# Designing a minibinder against a YkgJ family protein

The target was a YkgJ family cysteine cluster protein, or possibly one domain of it, from an Omnitrophica bacterium.

Target sequence: MTEHIKQFVPSRVCLQCDGCCRFKSADSPWRPKLGPEESAGLAHKITGQDWLDDDGHVRALRSCGENLCRFFNPGDHTCQIYDNRPFECALYPFVLSRSPEGVDVYVHLSCPYVQDTQGSAVLEEYIGYLKGYFQTTAVLDFLGRNAALVHDYSTFFSELQHLFTIKGLRL

The starting point was a helical minibinder of 85 residues.

Starting binder: MPLLRLRRSGEAEEAERWVRERKGISARAFERRLGVSIEIVRAALSMSLEDLNEYLQSIPSLSDSGYRQLSRLGREALRAIRRRR

Folding the sequences together gives this model.
């Protein structure tokens, strides 16, 4: 079981944000991916089929000229699974990528809240929190069991800013 | 960059003002940050949101970050226009 993460973007800001549930393409690499435990847990709550693709990413559905997360409602800016969001959604705008040293943490510069808080004490304090979070045994065990949640984002480094390497994580 | 057919009108001034007011940067700084022309912002103020999103999706050089930012600008611009009515 994953240790609950303190969300960087406040919920009131997140629920008004238009960004992270909308994608340029239906196969966008930024669609959230679920680990097996996460998808099994949601299967009891979500009716219907085909909400994940073959790689475990949440499907993007075409709506009014956009590619939207399957669980996003653009009419009222709600997420159908907000209380049970996948690890990747709860961690966003921070993301994990493989490196020769193991696993690196980046921040995704497309997030408007990140853009507004760059260089601030708010962001720096949260990065400090995140370093501690990724030293937690439960979190490291979760990532070890869910290695597929650590991607290779090297082709997207122009959109990302490197923050730190997770200590003690072997994948 | 794709060519955008915008009239040299109040829409162009509105787009540049909007960027300055909402982002606190000049149009030139905005273009450098996104790697795209301010003309996309001008298009966002004159097209339907659906048409704008499909247009932005067709630009191969536009990153996911750029797409999200410009699509959001279009939604925000549309909301601002509706409030003035």
């Amino acid at each position: 079981m994953t240790e609950h993460i303190k969300q960087f973007v406040p919920s009131r800001v997140c629920l008004q944000c238009d960004g992270c549930c909308r994608f340029k393409s239906a196969d966008s690499p930024w669609r959230p991916k679920l680990g097996p435990e996460e998808s099994a847990g949601l299967a009891h709550k979500i009716t219907g089929q085909d909400w994940l693709d073959d790689d475990g990413h949440v499907r993007a559905l075409r709506s009014c000229g956009e590619n939207l997360c399957r669980f996003f409602n653009p009419g009222d800016h709600t997420c159908q699974i907000y209380d049970n969001r996948p690890f990747e959604c709860a961690l966003y705008p921070f993301v994990l990528s493989r490196s020769p040293e193991g696993v690196d943490v980046y921040v995704h510069l497309s997030c408007p809240y990140v853009q507004d808080t760059q260089g601030s004490a708010v962001l720096e304090e949260y990065i400090g929190y995140l370093k501690g979070y990724f030293q937690t045994t439960a979190v490291l065990d979760f990532l070890g069991r869910n290695a597929a949640l650590v991607h290779d984002y090297s082709t997207f480094f122009s959109e990302l800013q490197h923050l730190f390497t997770i200590k003690g994580l072997r994948l | 960059m794709p060519l955008l057919r915008l009239r040299r009108s109040g829409e162009a001034e509105e787009a540049e003002r909007w960027v300055r007011e909402r982002k606190g940067i000049s149009a030139r700084a905005f273009e450098r940050r996104l790697g795209v022309s301010i003309e996309i912002v001008r298009a966002a103020l004159s097209m339907s949101l659906e048409d704008l999103n499909e247009y932005l999706q067709s630009i191969p050089s536009l990153s996911d970050s750029g797409y999200r930012q410009l699509s959001r600008l279009g939604r925000e611009a549309l909301r601002a226009i509706r409030r003035r009515r």

The site centred on the target's Asp18 to Trp30, a stretch of helix and loop with exposed backbone and mixed charges. Around it lay the target's Arg62 to Glu66, Ser110 to Gln115, and Glu159. The binder met this surface with its fourth and fifth helices and the loop between them.

Every structure and outcome here is a model's prediction, untested by experiment. Each design was built on the current lead, the best so far, and compared with it.

## Asn53→Glu, Leu62→Phe, Asp64→Asn and Arg79→Phe

Predicted affinity fell sharply after these changes, and the model could not place the binder reliably. In the starting binder, Asn53 had rested against the target's Glu66, while Leu62 and Asp64 hydrogen-bonded to its Lys24 and Ser28. The binder's Arg79 had formed a salt bridge with Asp18. Putting an acid beside Glu66 or losing that bridge may have hurt, but the effects could not be separated. The starting binder remained the lead.

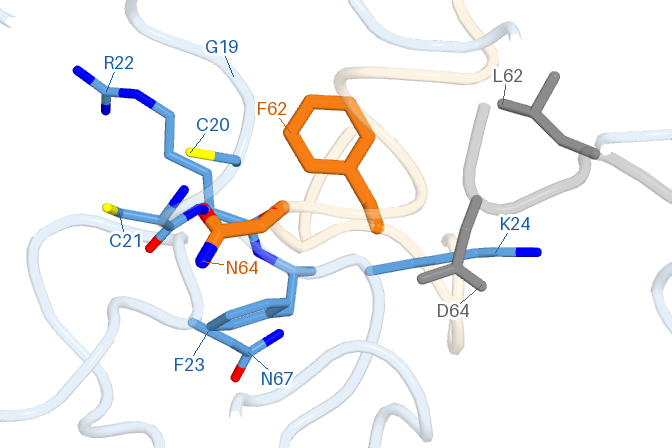
Asp64→Asn and Leu62→Phe laid onto the earlier pose near the target's Arg22, Phe23 and Lys24, with old side chains gray, new ones orange and target residues blue. Only one of the repeated predictions is pictured each time, with dashes for its possible hydrogen bonds; the text counts only contacts that most of the models share.

## Asp64→Glu

With Asp64→Glu, the binder outperformed the current lead in the model. Aspartate had hydrogen-bonded to the target's Ser28 and leaned on Trp30. Glutamate kept those contacts, added packing against Phe23 and hydrogen-bonded to the backbone of Lys24. Its extra methylene probably let the same charge reach further along the target's loop. The change was kept.

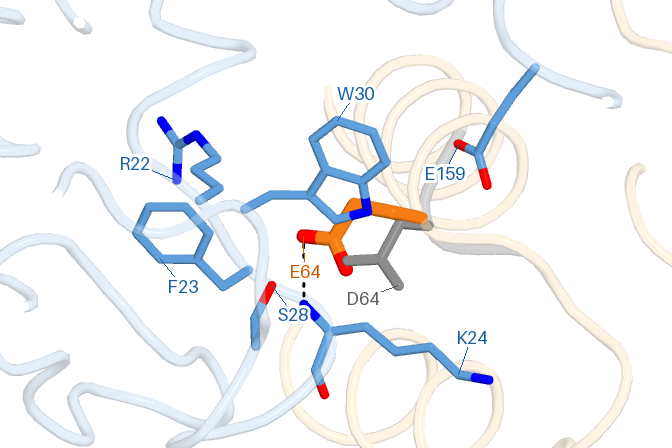
Asp64→Glu beside the target's Phe23, Lys24, Ser28 and Trp30.

## Arg68→Gln

Against the current lead, Arg68→Gln was predicted to make a poorer binder. Arginine had hydrogen-bonded to the target's backbone at Gly19, Cys20 and Arg22, and also to Tyr92 and Ser110. The shorter, neutral glutamine lost Cys20 and Tyr92. The binder's Glu64 also let go of Ser28, though it gained contacts with Lys24 and Glu159. A thinner hydrogen-bond network may explain the decline in this setting, and arginine stayed.

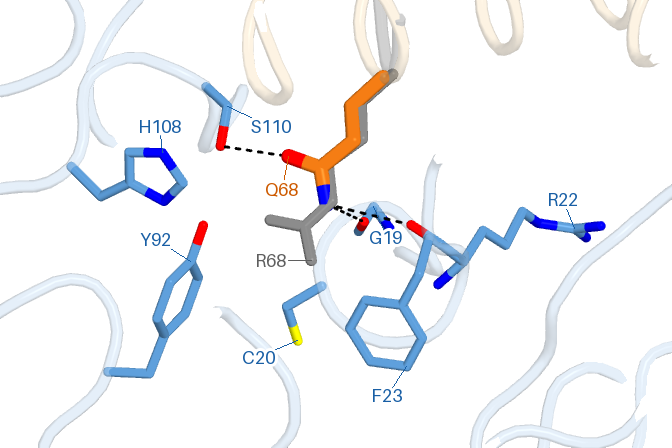
Arg68→Gln among the target's Gly19, Cys20, Arg22, Tyr92 and Ser110.

## Leu52→Ala and Arg72→Ala

The pair Leu52→Ala and Arg72→Ala was a predicted improvement on the current lead. The binder's Leu52 had no lasting contact with the target, and its Arg72 had lain against the target's Pro112. Neither alanine made a steady contact, so the interface offered no clear explanation. Both changes were carried forward.

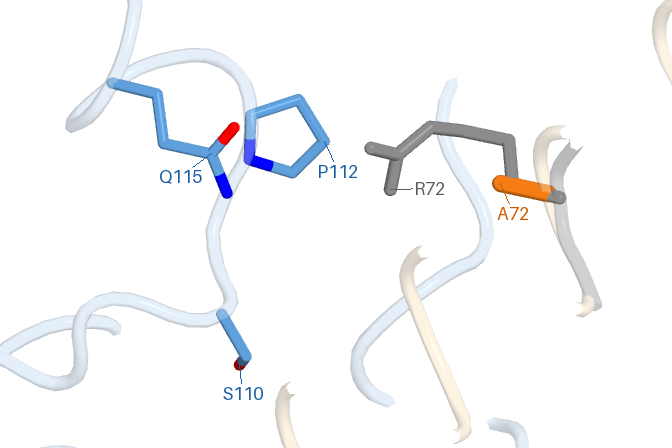
Arg72→Ala near the target's Ser110, Pro112 and Gln115.

## Glu31→Tyr, Glu54→Ala, Ile59→Val and Arg68→Gln

With these changes made, the binder was expected to bind better. Its position 31 stayed clear of the target, and Val59 preserved isoleucine's backbone hydrogen bond to the target's Lys24. Ala54 gave up a salt bridge to the target's Arg62. Gln68 held the backbone of Gly19 and Arg22 but lacked arginine's bonds to Tyr92 and Ser110.

Elsewhere, the binder's own Arg22 paired with the target's Asp116, its Lys23 bonded to Gln115, and its Glu64 reached the backbone of Ser25. Since Arg68→Gln alone had been a setback, either its companions outweighed it or its effect depended on context. The whole set entered the lead.

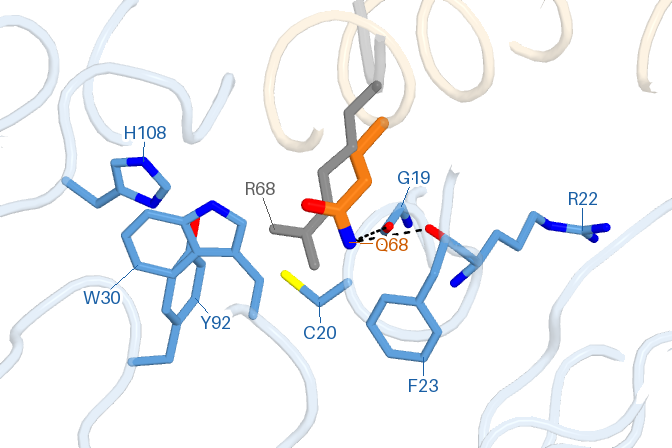
Arg68→Gln near the target's Gly19, Cys20, Arg22 and Tyr92.

## Arg75→Val

Modelled affinity improved after Arg75→Val. Arginine had made a salt bridge with the target's Asp18 and bonded to the backbone of Cys17, but it also pressed against the target's positively charged Arg22. Valine only grazed Gln16, Cys17 and Asp18. Meanwhile the binder's Pro2 settled against the target's Arg22, Met1 bonded to Glu66, and Asn53 bonded to the backbone of Cys64. Relief from charge repulsion plausibly outweighed the lost bridge. Valine was kept.

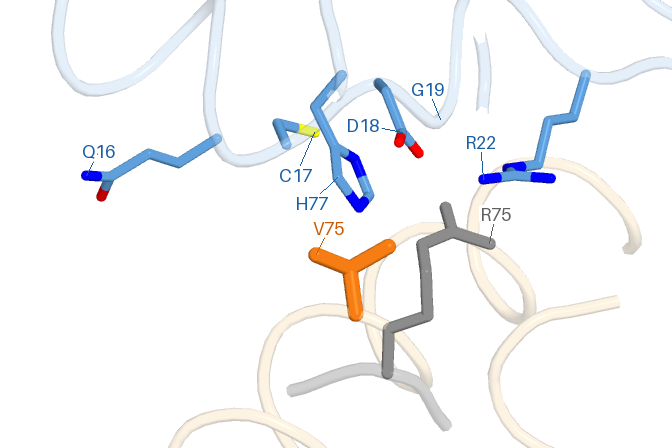
Arg75→Val beside the target's Gln16, Cys17, Asp18 and Arg22.

## Asn53→Tyr and Gln68→His

Carrying Asn53→Tyr and Gln68→His, the binder fell far short of the current lead in the prediction, with no dependable placement on the target. Asn53 had hydrogen-bonded to the target's backbone at Cys64, and Gln68 at Gly19, Cys20 and Arg22. Rigid rings may fit these spots less well than amides, though either change could have been responsible. Neither was retained.

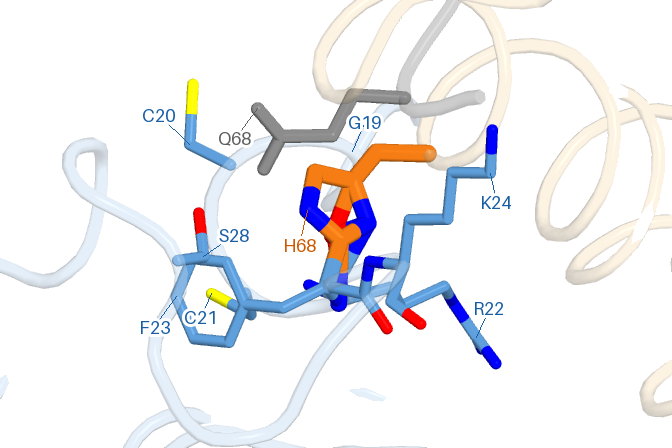
Gln68→His near the target's Gly19, Cys20, Arg22 and Phe23.

## Lys23→Asp

Compared with the current lead, Lys23→Asp was predicted to leave a much poorer binder, whose position on the target was uncertain. The binder's Lys23 had only brushed the target's Gln115, too little to account for such a drop. Aspartate might have been repelled by the target's neighbouring Asp116, or might have unsettled the binder's first helix. Lysine stayed.

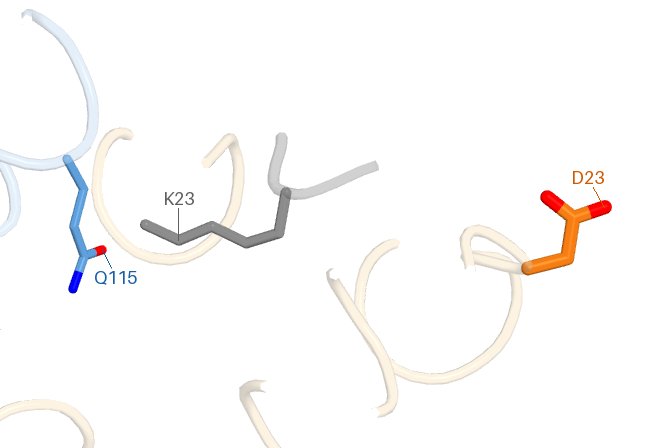
Lys23→Asp laid onto the earlier pose beside the target's Gln115.

## Leu62→Arg

Leu62→Arg was a large computed regression, and no trustworthy complex emerged. The binder's Leu62 had hydrogen-bonded to the target's Lys24 through its backbone, which arginine could also do in principle. The leucine side chain may therefore have helped shape the binder's loop, a role that would also fit the earlier result with phenylalanine. A positive charge near Lys24 could have added to the cost. The lead was unchanged.

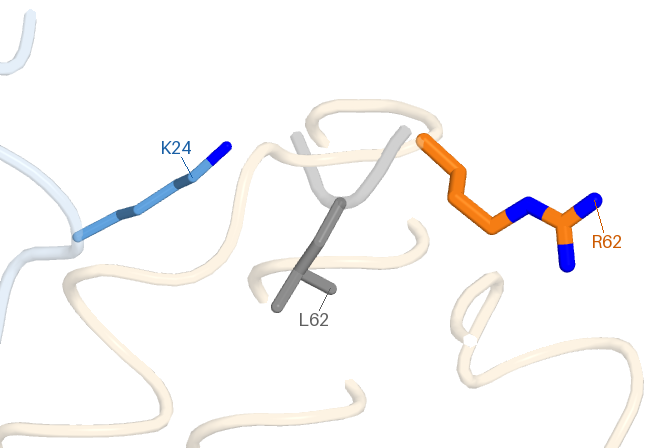
Leu62→Arg laid onto the earlier pose beside the target's Lys24.

## Lys23→Tyr and Gln68→Arg

With Lys23→Tyr and Gln68→Arg, the binder was expected to bind far worse. Tyr23 lay against the target's Pro112, whereas lysine had skimmed Gln115. Arg68 made the same backbone bonds as glutamine, yet the binder shifted, and its Met1, Pro2 and Asn53 lost their holds on the target's Glu66, Arg22 and Cys64. Arginine had served well at 68 before, so suspicion leaned toward losing Lys23, although this design did not isolate it. Both changes were discarded.

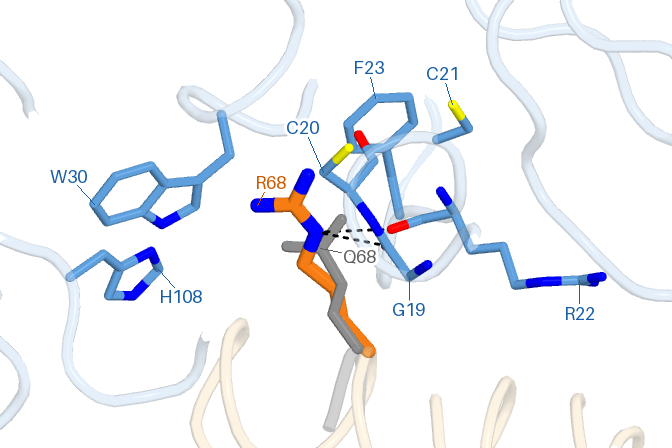
Gln68→Arg among the target's Gly19, Cys20, Arg22 and Phe23.

## Pro2→Asp

Predicted affinity was about the same after Pro2→Asp. Proline had packed against the target's Arg22, while aspartate made only glancing contact with it and His77. The opposite charges formed no salt bridge, perhaps because the binder's chain end was mobile. Proline remained in the lead.

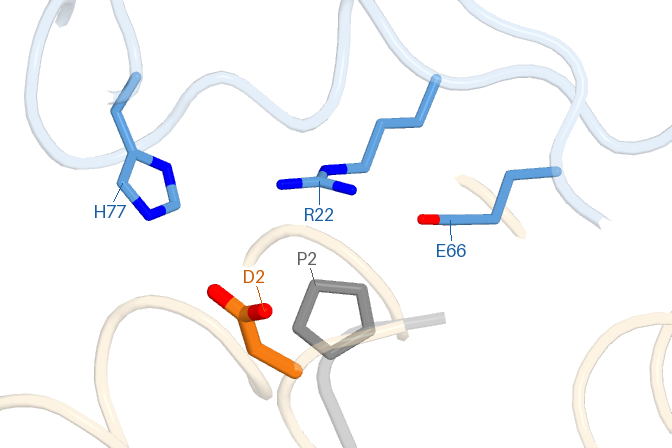
Pro2→Asp near the target's Arg22, Glu66 and His77.

## Met1→Pro, Val59→Ala, Ser63→Thr and Arg79→Val

In the model, this design badly underperformed the current lead. Pro1 lost methionine's backbone hydrogen bond to the target's Glu66, and Val79 lost arginine's packing on Gln16. Ala59 still bonded to the target's Lys24, and Thr63, like serine, hardly engaged the target. The lost contacts or a less well supported binder loop could have been responsible. None of the changes was adopted.

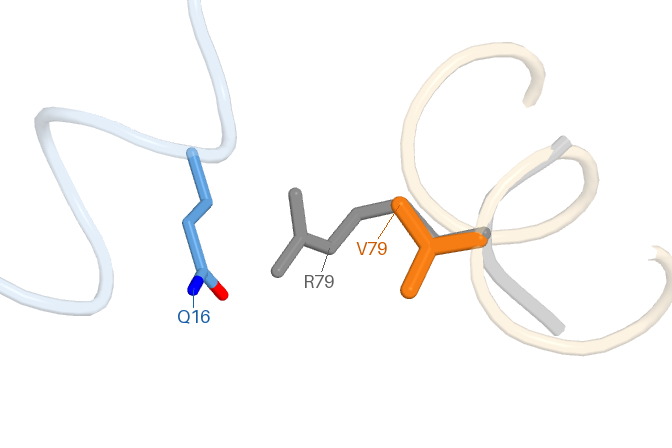
Arg79→Val near the target's Gln16.

## Pro60→Phe and Arg79→Tyr

Relative to the current lead, Pro60→Phe with Arg79→Tyr was predicted to give a far poorer binder, which the model could not dock with confidence. The binder's Pro60 had lightly touched the target's Lys24, and its Arg79 had rested on Gln16. Removing proline may have loosened the loop. Every design that replaced Arg79 fared badly, but always with other changes present. The lead stood.

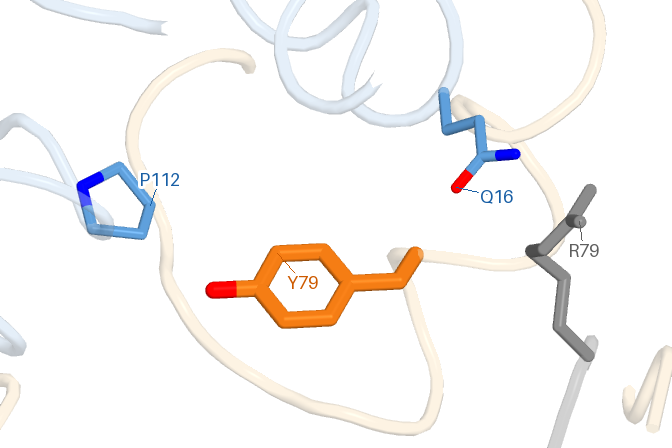
Arg79→Tyr laid onto the earlier pose near the target's Gln16 and Pro112.

## Tyr67→Trp

Tyr67→Trp made little computed difference relative to the current lead. Both rings packed against the target's Phe23 and Lys24. Tryptophan added a hydrogen bond to the backbone of Phe23, but the binder's Gln68 lost its packing there and its bond to Cys20. The gains and losses may have cancelled, and tyrosine stayed.

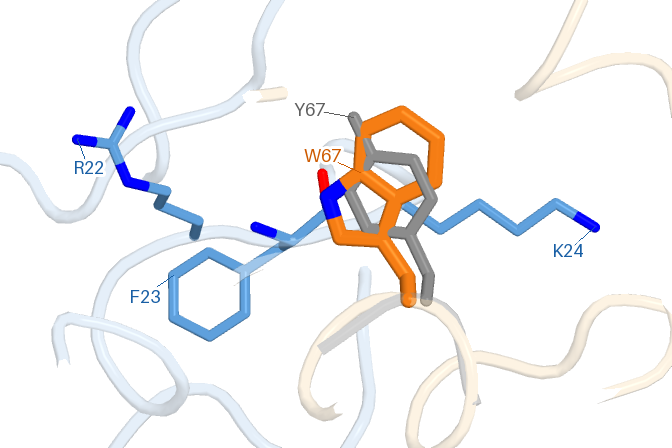
Tyr67→Trp against the target's Arg22, Phe23 and Lys24.

## Pro2→His, Ser65→Lys, Tyr67→Trp and Val75→Asp

With these changes, the binder was expected to bind much worse, and its placement was unreliable. In the lead, Pro2 had rested on the target's Arg22, Ser65 had bonded to Glu159, and Tyr67 had covered Phe23 and Lys24. Val75 had sat lightly against Asp18. Tryptophan had been tolerated alone, so likelier causes were a bulky lysine at 65 or an acid at 75 facing the target's Asp18. The set was dropped.

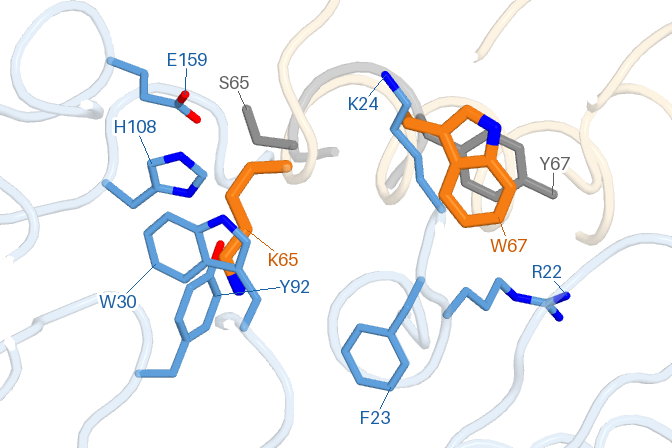
Ser65→Lys and Tyr67→Trp near the target's Phe23, Lys24, Trp30 and Glu159.

## The final design

The best design overall was the one produced by Arg75→Val, which also carried Glu31→Tyr, Leu52→Ala, Glu54→Ala, Ile59→Val, Asp64→Glu, Arg68→Gln and Arg72→Ala. It was predicted to bind far better than the starting binder, with a confidently modelled interface.

Final binder: MPLLRLRRSGEAEEAERWVRERKGISARAFYRRLGVSIEIVRAALSMSLEDANAYLQSVPSLSESGYQQLSALGVEALRAIRRRR

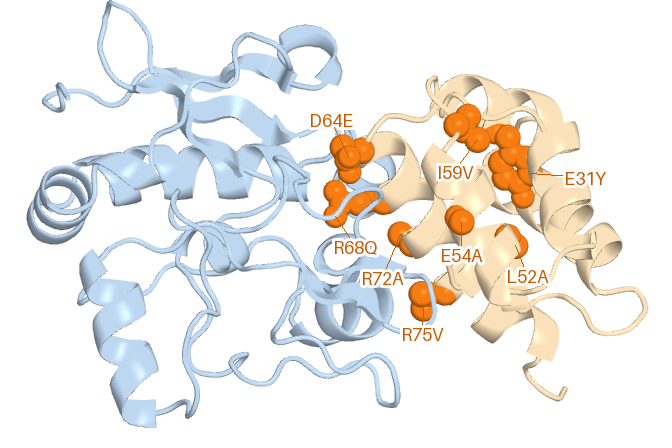
The whole final complex, with the target pale blue, the binder pale orange and side chains that differ from the start as orange spheres.

## What this target wants

The predictions favored hydrogen bonds along the target's Gly19 to Ser28, especially to its backbone. On the binder, that meant glutamate at 64 and a long, flexible donor at 68, where arginine did better in isolation but glutamine served in the best design. An aromatic ring at 67 covered the target's Phe23 and Lys24, and the backbone of binder residues 59 and 62 held Lys24.

Around this core, the binder's Asn53 and Gln57 bonded to the target's Cys64 and Gly65 backbone, Ser65 to Glu159, and Gln69 to Ser110 and Gln115. The binder's Arg22 paired with Asp116. At 75, the model preferred a small, neutral side chain to an arginine crowding the target's Arg22.

The clearest things to avoid were aspartate in place of the binder's Lys23 and arginine in place of its Leu62. With less certainty, since these changes came only in groups, the predictions also argued against rings at 53, 60 and 68, lysine at 65, an acid at 75 and the loss of Arg79.